The target is a DUF6194 family protein from Skermanella, and the sequence used may cover just one domain of it. The binder is a helical minibinder of 67 residues. All structures and binding effects described here come from calculation, not from experiment.

Target sequence: MDTCAEVRVIPRPGQDEYFYNPEDCLEQGTHMATLKRKDGKSDKGSRLDRKGLFRLDLGVPRETYVELFGRLRKIPSKGGVIAGPWDFTMIDTLMPHPSYGWDGWVSVIIPSAKTFQEECRPLIGLAHGRAVARFDERAGKNVSG

Starting binder sequence: MTFREFFDSATPEQFAQAIAVAIEWSGNGNKYLSKRAEKYLKKLEKDFPGAEELLKAFASGEASDNQ

Modelled complex:
Amino acid sequence: MDTCAEVRVIPRPGQDEYFYNPEDCLEQGTHMATLKRKDGKSDKGSRLDRKGLFRLDLGVPRETYVELFGRLRKIPSKGGVIAGPWDFTMIDTLMPHPSYGWDGWVSVIIPSAKTFQEECRPLIGLAHGRAVARFDERAGKNVSG
Amino acid sequence: MTFREFFDSATPEQFAQAIAVAIEWSGNGNKYLSKRAEKYLKKLEKDFPGAEELLKAFASGEASDNQ
Repeated sequence: MDTCAEVRVIPRPGQDEYFYNPEDCLEQGTHMATLKRKDGKSDKGSRLDRKGLFRLDLGVPRETYVELFGRLRKIPSKGGVIAGPWDFTMIDTLMPHPSYGWDGWVSVIIPSAKTFQEECRPLIGLAHGRAVARFDERAGKNVSG
Repeated sequence: MTFREFFDSATPEQFAQAIAVAIEWSGNGNKYLSKRAEKYLKKLEKDFPGAEELLKAFASGEASDNQ
């Protein structure tokens, strides 16, 4: 078996998606992060079709999300955004993901250096950890000491 | 080069490419990049000498703005 990357990128129209998928055990693995450049069919709340934008999306553990934003929000209507006080078009502002904030996803449009170093970097690590845990559960792997 | 110097000079696109490299390295122990991320890193290193070292340090949690 060839040595493979554990985190893999899947390019899609308008975005790159990052999955934890060691040894290709699952079809796509567990979605960890997205770098999104354009609005999608079901994900338009950030209005990314504006010039020169990208959004970093991270799937963080439930306890991390609750610490940041309180309770997980309800699943919105198809094509809609979660309820809450957030302006999903603001840059450099960590907030719940407009479409997937019900599943522990957070997002930031064009983070500043400070936001990236202080908030995004630790959240990338937590998103990786969540993806590993979910992958192991889906693959039926035992957690053995 | 510091993260602040990089961010002051990088376009949003260059920054997104740097983040892509950091995501892959953070999850792959600085061992692997996809062909896509390898191309990003080559471009970044041309425009920002020292970018590879900076991004490896960032991905491992050792990045510093101080020197």

The site spans target strands bearing V7, V9, D16, Y18, L35 and L56, loops bearing R37, F54 and P111, and a helical stretch that includes A113, F116, Q117 and R121. The binder's second helix lies across the strands, while its first and fourth meet the helical stretch. Each mutant is compared with the parent sequence, meaning the best design up to that point.

## Mutant 1: P12V/E24V

With P12V/E24V, both in helix 2, predicted affinity is much lower. V12 sits more snugly against target G52 and F54 than the proline does. However, E24 rests on target Y18, whereas V24 only grazes that ring and the nearby valines, and binder R36 loses its packing with target D16. The loss at position 24 may outweigh the closer fit at 12, though the pair cannot be separated.

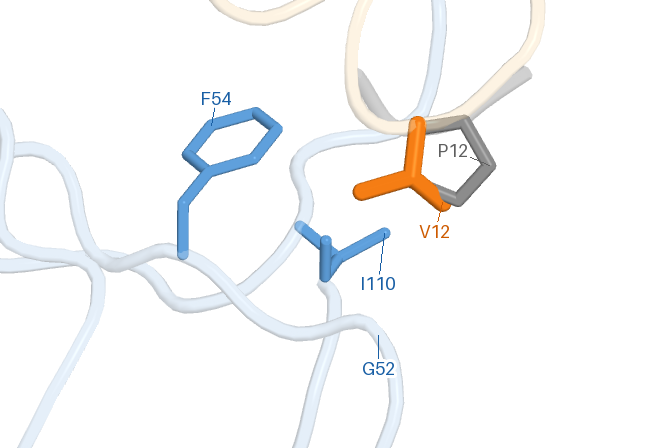
P12V beside target G52, F54 and I110, with the old side chain in gray, the new one in orange and target residues in blue. Only one of the repeated predictions is pictured each time, with dashes for its possible hydrogen bonds; some don't hold up in repeat predictions, and the text doesn't count them.

## Mutant 2: F58H

F58H, in helix 4, leaves computed binding about the same. The phenylalanine lies against target F116, Q117 and R121, while the histidine makes no lasting contact. Binder F3 picks up target F116 and binder R36 reaches target P11, which may compensate. The parent sequence keeps F58.

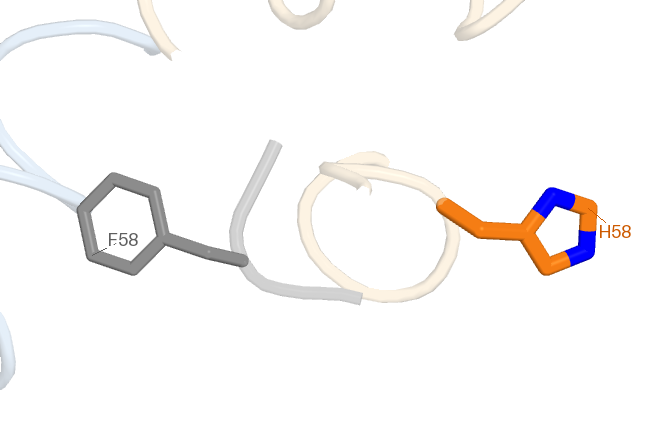
F58H, with the old binder laid onto the new pose and no target residue near enough to draw.

## Mutant 3: E24F

The mutation E24F is expected to reduce affinity sharply. The ring turns to target V7 and R8, giving up the glutamate's contact with target Y18, and binder R36 again loses its packing with target D16. A large hydrophobic group seems a poor substitute for this acidic side chain, even though it finds surface to cover.

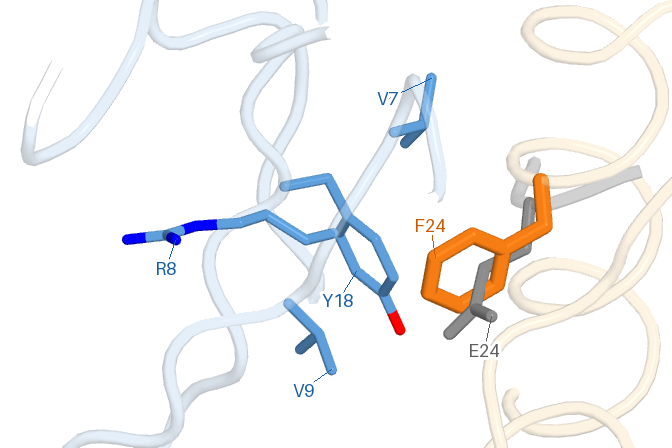
E24F with target V7, R8, V9 and Y18.

## Mutant 4: F7Y/A16E

F7Y/A16E comes out ahead in the prediction. In helix 1, F7 lies on target A113 and F116; the tyrosine lies on S112 and A113 and adds a hydrogen bond to the backbone of target P111. In helix 2, A16 meets only target F54, while the longer glutamate also reaches L35 and R37, taking over the salt bridge to R37 from binder E13.

Each new side chain combines packing with a polar interaction, so either could account for the gain. Both are carried forward in the new parent sequence.

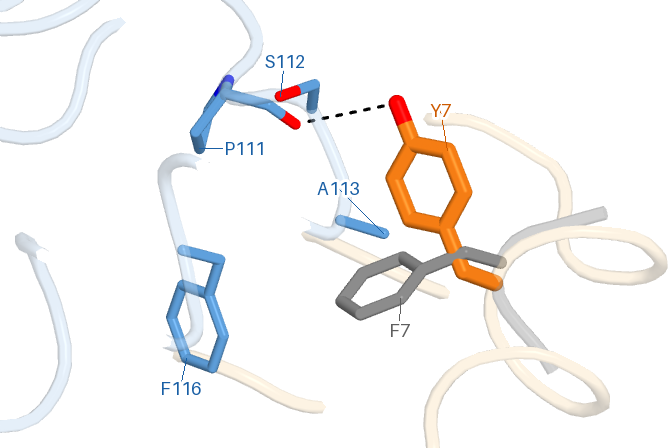
F7Y with target P111, S112, A113 and F116.

## Mutant 5: A57E

Predicted affinity is essentially unchanged by A57E. This helix 4 residue hydrogen-bonds to target R121 through its backbone, which alanine and glutamate do equally well. The added carboxylate forms no salt bridge with the arginine, and the mutation is not kept.

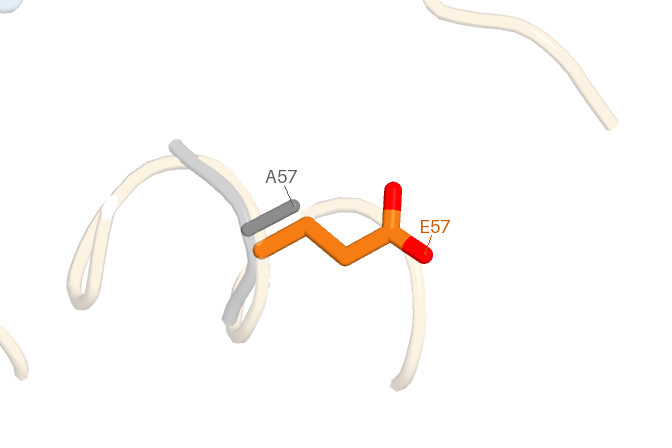
A57E, with no target residue close enough to be drawn.

## Mutant 6: A57Q

A57Q comes out level with the parent sequence in the prediction. The backbone hydrogen bond to target R121 lapses, and binder R36 moves away from both target P11 and the like-charged R37. Position 57 appears to contribute little, and alanine stays.

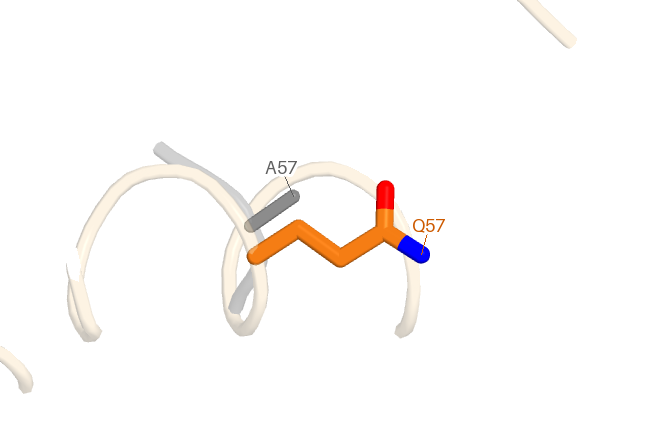
A57Q, shown without target residues because none is near enough.

## Mutant 7: E24Q/S34Q

Computed binding goes down with E24Q/S34Q. Q24 trades the contact with target Y18 for a hydrogen bond to the backbone of target V7. In the binder loop, S34 only brushes target V9, whereas Q34 bonds to its backbone and leans on target R8. Meanwhile binder Y7 loses its hydrogen bond to target P111. New hydrogen bonds need not be a net gain, perhaps because polar groups must shed water to form them.

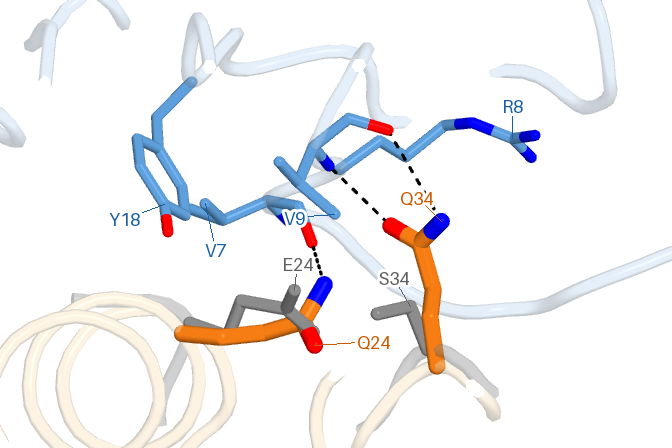
E24Q and S34Q with target V7, R8, V9 and Y18.

## Mutant 8: F15R

F15R, in helix 2, is expected to enhance affinity greatly. The phenylalanine touches target F54, P111 and F116, and the arginine retains only F54. Its neighbors take up the rest, with binder Y7 now reaching F116 and binder I19 reaching P111.

Removing the ring may let those residues settle more closely, while arginine's aliphatic stem can still cover F54. No new salt bridge appears, so the contacts explain the size of the gain only in part. R15 joins Y7 and E16 in the parent sequence.

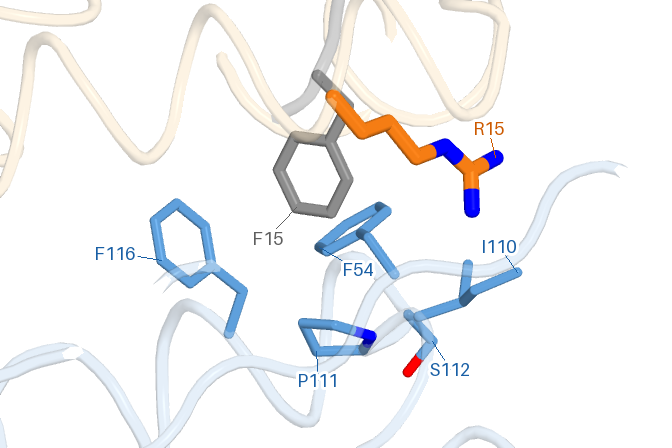
F15R with target F54, I110, P111, S112 and F116.

## Mutant 9: Y40I/F58M

The predicted effect of Y40I/F58M is negative. Y40, in helix 3, makes only a glancing contact with target D16, and isoleucine makes none that lasts. M58 keeps target Q117 and R121 but misses F116, which binder Y7 also loses. Binder I23 gains target A33 and I124, yet this apparently fails to make up for the thinner cover over F116. Either mutation could be responsible.

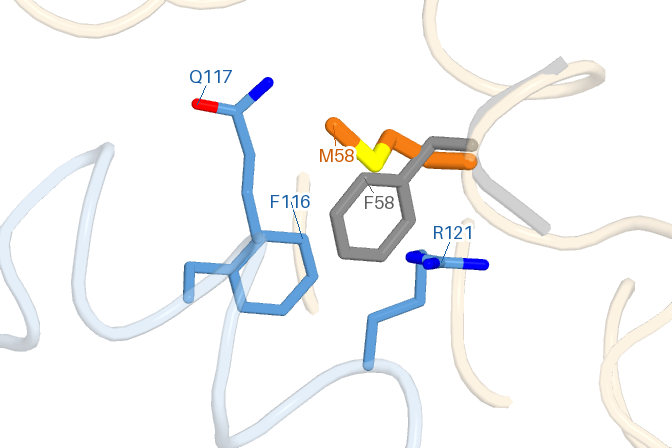
F58M with target F116, Q117 and R121.

## Mutant 10: R4P/N28F

R4P/N28F falls far behind in the prediction. Proline touches target A113 just as R4 does, though it may disturb helix 1. At the end of helix 2, N28 hydrogen-bonds to the backbone of target E6 and V7; phenylalanine still lies against V7 but has no polar group to make those bonds. Their loss is a plausible cause, despite a new bond from binder D8 to the backbone of target A113.

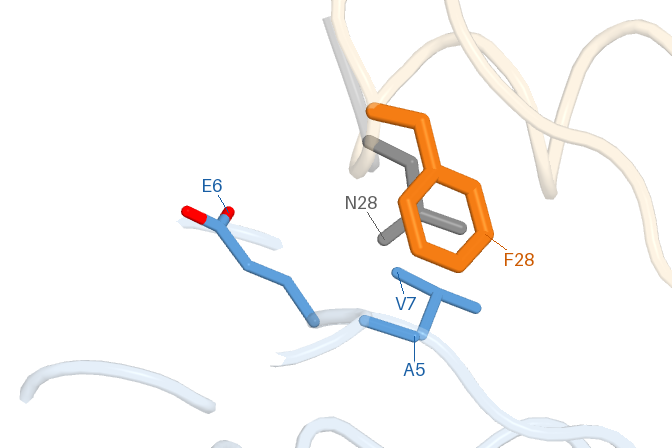
N28F with target A5, E6 and V7.

## Mutant 11: I23Y/Y32W

For I23Y/Y32W, computed binding drops steeply. In the parent sequence, I23 of helix 2 fits against target Y18 and L35, and the loop residue Y32 rests on target A5. The mutant cannot be placed reliably on the target, so its contacts are unknown. Both mutations add bulk, and crowding at position 23 is one possible explanation.

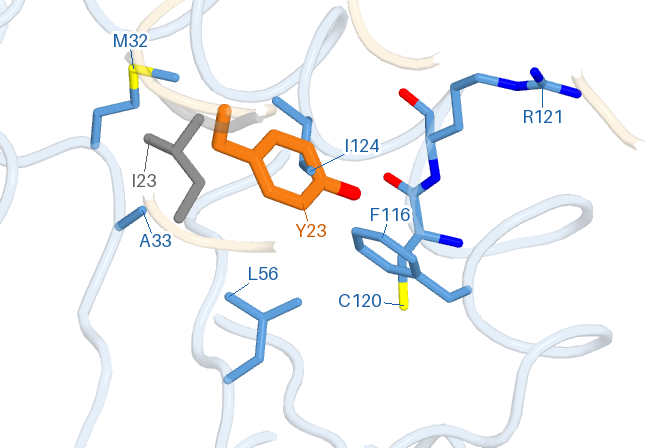
I23Y, with the mutant laid onto the earlier design's pose, among target M32, A33, L56, F116, C120, R121 and I124.

## Mutant 12: F58D

Predicted affinity is lower with F58D. Aspartate forms a salt bridge with target R121 but gives up the ring's packing against target F116, Q117 and R121, and binder Y7 also leaves F116. The charge pair seems not to repay those losses. Since histidine was tolerated in an earlier parent sequence without steady contacts, lost packing at 58 is probably not the whole explanation.

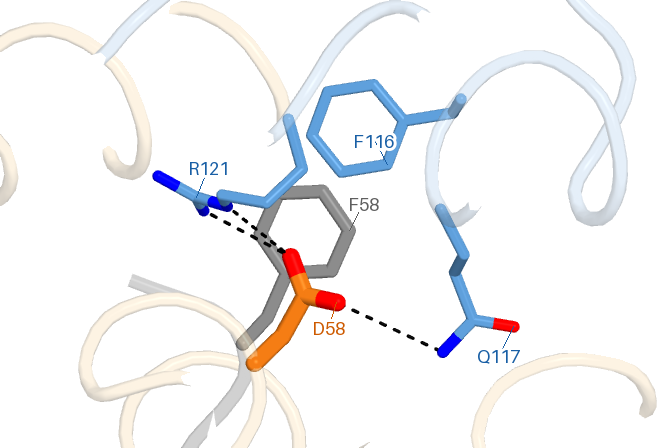
F58D with target F116, Q117 and R121.

## Mutant 13: E24H/E62P

E24H/E62P has a strongly negative predicted effect. Histidine preserves the contact with target Y18 and adds V9. In the binder's final loop, E62 has no stable partner, and proline just skims target R121. These contacts do not explain the drop. Both mutations remove a negative charge, and every replacement of E24 has accompanied a predicted loss, so its charge may matter even without a salt bridge.

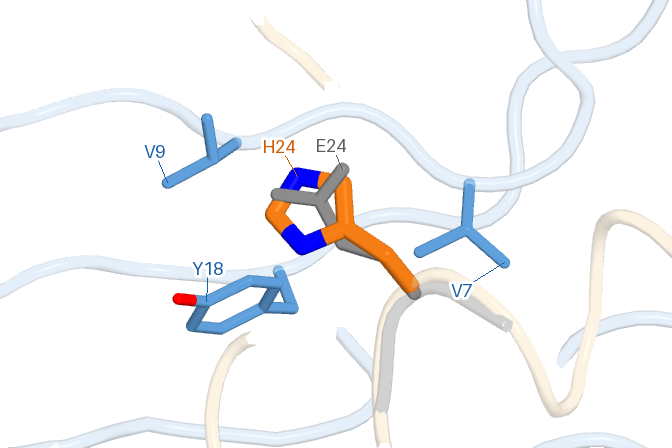
E24H with target V7, V9 and Y18.

## Mutant 14: P12T/I19M

The helix 2 pair P12T/I19M is expected to reduce affinity. T12 adds target F54 to the proline's contact with I110. I19 sits amid target L35, F54, L56, P111 and F116; methionine extends to C120 but lets go of F54 and P111, and binder E16 loses target L35. Branched isoleucine may fill this hydrophobic patch better than a flexible, unbranched chain, although the threonine could share the blame.

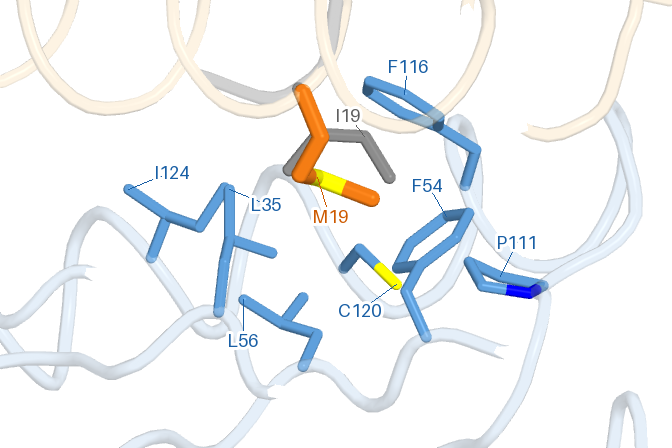
I19M with target L35, F54, L56, P111, F116, C120 and I124.

## Mutant 15: Y7E/D65G

With Y7E/D65G, computed binding goes down a long way. Y7 covers target P111, S112, A113 and F116 and hydrogen-bonds to the P111 backbone. Glutamate keeps only S112 and A113, bonding to the A113 backbone instead. Near the binder's C terminus, glycine removes D65's faint contact with target Q117, which binder F3 also loses. The missing ring is the likelier cause, though this pair does not isolate it.

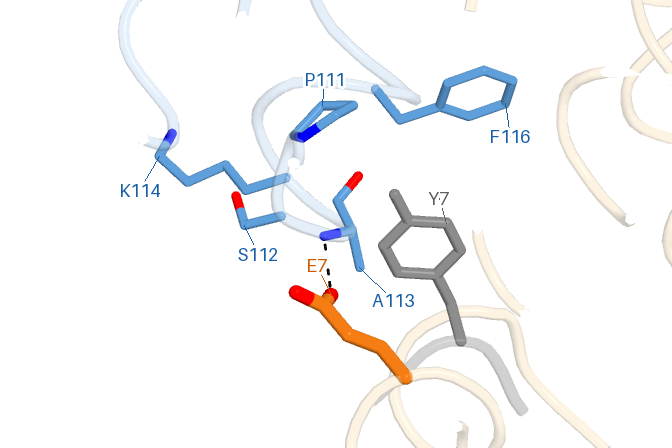
Y7E with target P111, S112, A113, K114 and F116.

## Mutant 16: Y7R

Y7R on its own comes out far behind in the prediction. Arginine touches only target A113, the hydrogen bond to target P111 disappears, and the binder shifts on the target, with binder F3 leaving target F116. The tyrosine seems to help hold helix 1 in place. The predicted gain from swapping a ring for arginine at position 15 does not carry over to position 7.

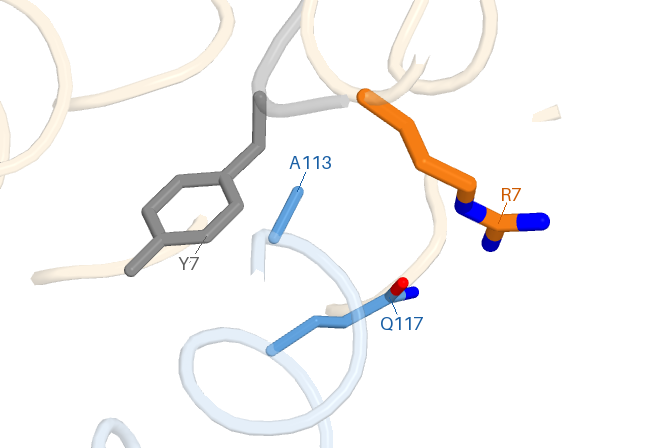
Y7R near target A113 and Q117, with the old binder laid onto the new pose.

## Mutant 17: Y7Q

Predicted affinity is far lower for Y7Q. Glutamine touches target A113 and bonds to its backbone, and binder R15 takes over hydrogen bonding to the backbone of target P111. Even so, position 7 no longer covers target P111, S112 or F116. Because glutamine is neutral, the result points to loss of the ring, more than to added charge, as the common problem at this position.

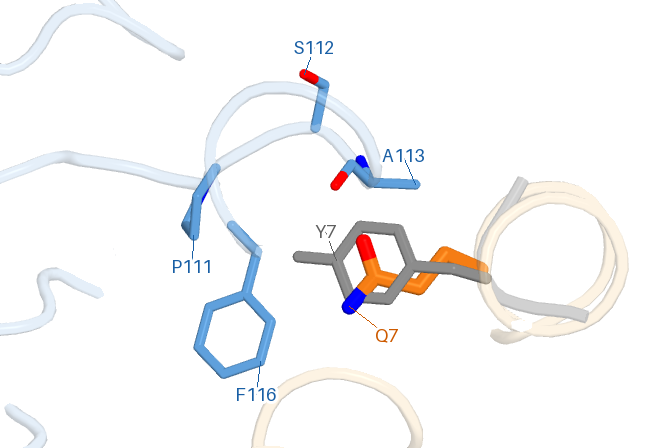
Y7Q with target P111, S112, A113 and F116.

## Mutant 18: Y7K/E16W

Y7K/E16W is expected to reduce affinity substantially. Lysine, like arginine, keeps only target A113. Tryptophan spreads over target D16, L35, K36, R37 and F54, removing the glutamate's like-charge approach to D16 but also its salt bridge with R37. Losing Y7 could suffice to explain the result, so all that can be said of W16 is that it does not rescue the mutant.

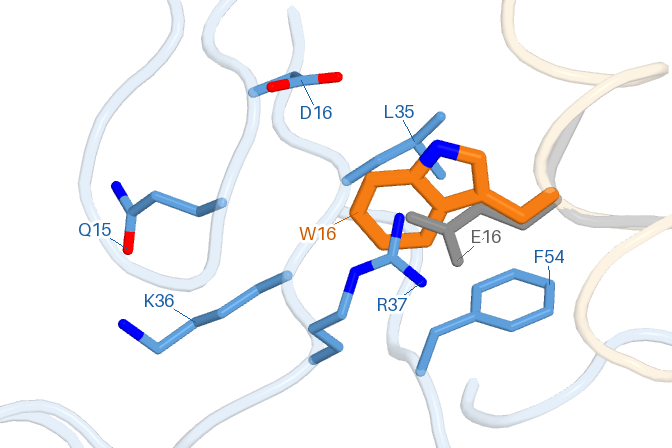
E16W with target Q15, D16, L35, K36, R37 and F54.

## Mutant 19: I19L/F58S

Computed binding goes down for I19L/F58S. Leucine keeps most of the isoleucine's partners but misses target L56. S58 hydrogen-bonds to target R121 through both backbone and side chain, in place of the ring's broad packing. Binder Y7 also loses its packing on target P111, and binder N28 its bond to the backbone of target V7. Small losses across the interface may add up, and neither mutation can be singled out.

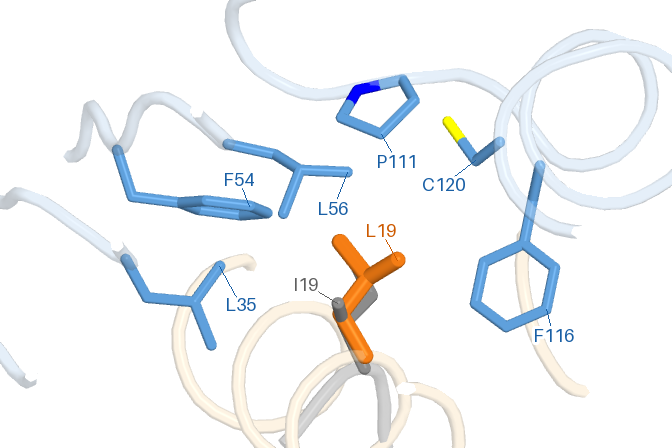
I19L with target L35, F54, L56, P111, F116 and C120.

## What the target wants

The best design overall is mutant 8, which carries F7Y/F15R/A16E. Its predicted affinity is far higher than that of the starting binder, and its interface is modelled with confidence.

Final binder sequence: MTFREFYDSATPEQREQAIAVAIEWSGNGNKYLSKRAEKYLKKLEKDFPGAEELLKAFASGEASDNQ

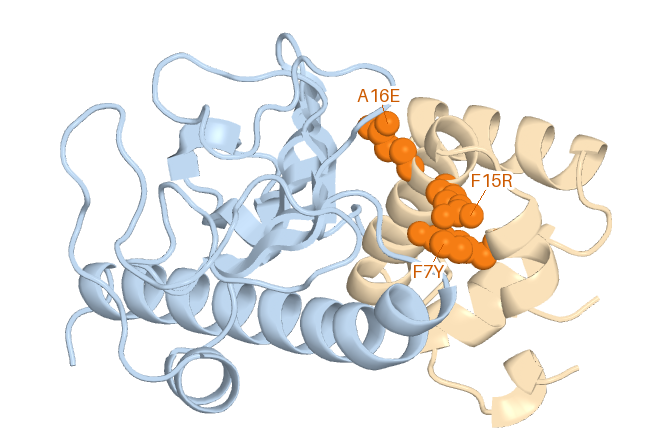
The final complex, with the target in pale blue, the binder in pale orange and the side chains that differ from the start as orange spheres.

The predictions favor a hydrophobic center with polar interactions around it. Binder I19 covers target L35, F54, L56, P111 and F116, with binder I23 alongside on target Y18 and L35. Isoleucine is the best-supported choice at both positions, although the alternatives were only tried in pairs. Binder position 7 wants an aromatic ring, with tyrosine able both to cover target F116 and to bond to the P111 backbone. At binder position 15, arginine is strongly preferred to phenylalanine.

Around that center, the predictions favor keeping binder E16 opposite target R37, binder E24 against target Y18, and binder N28 at the backbone of target E6 and V7. Binder R36 supplies a salt bridge to target D16 but was never varied. Binder position 58 does best with a ring, with phenylalanine lying on target F116, Q117 and R121, while position 57 tolerates both glutamate and glutamine.

The changes to avoid, by these predictions, are flexible polar or charged side chains at binder position 7, replacement of E24, aspartate at 58, and probably extra bulk at 23 or loss of the amide at 28. A new hydrogen bond or salt bridge is no assurance of higher predicted affinity when it displaces existing packing.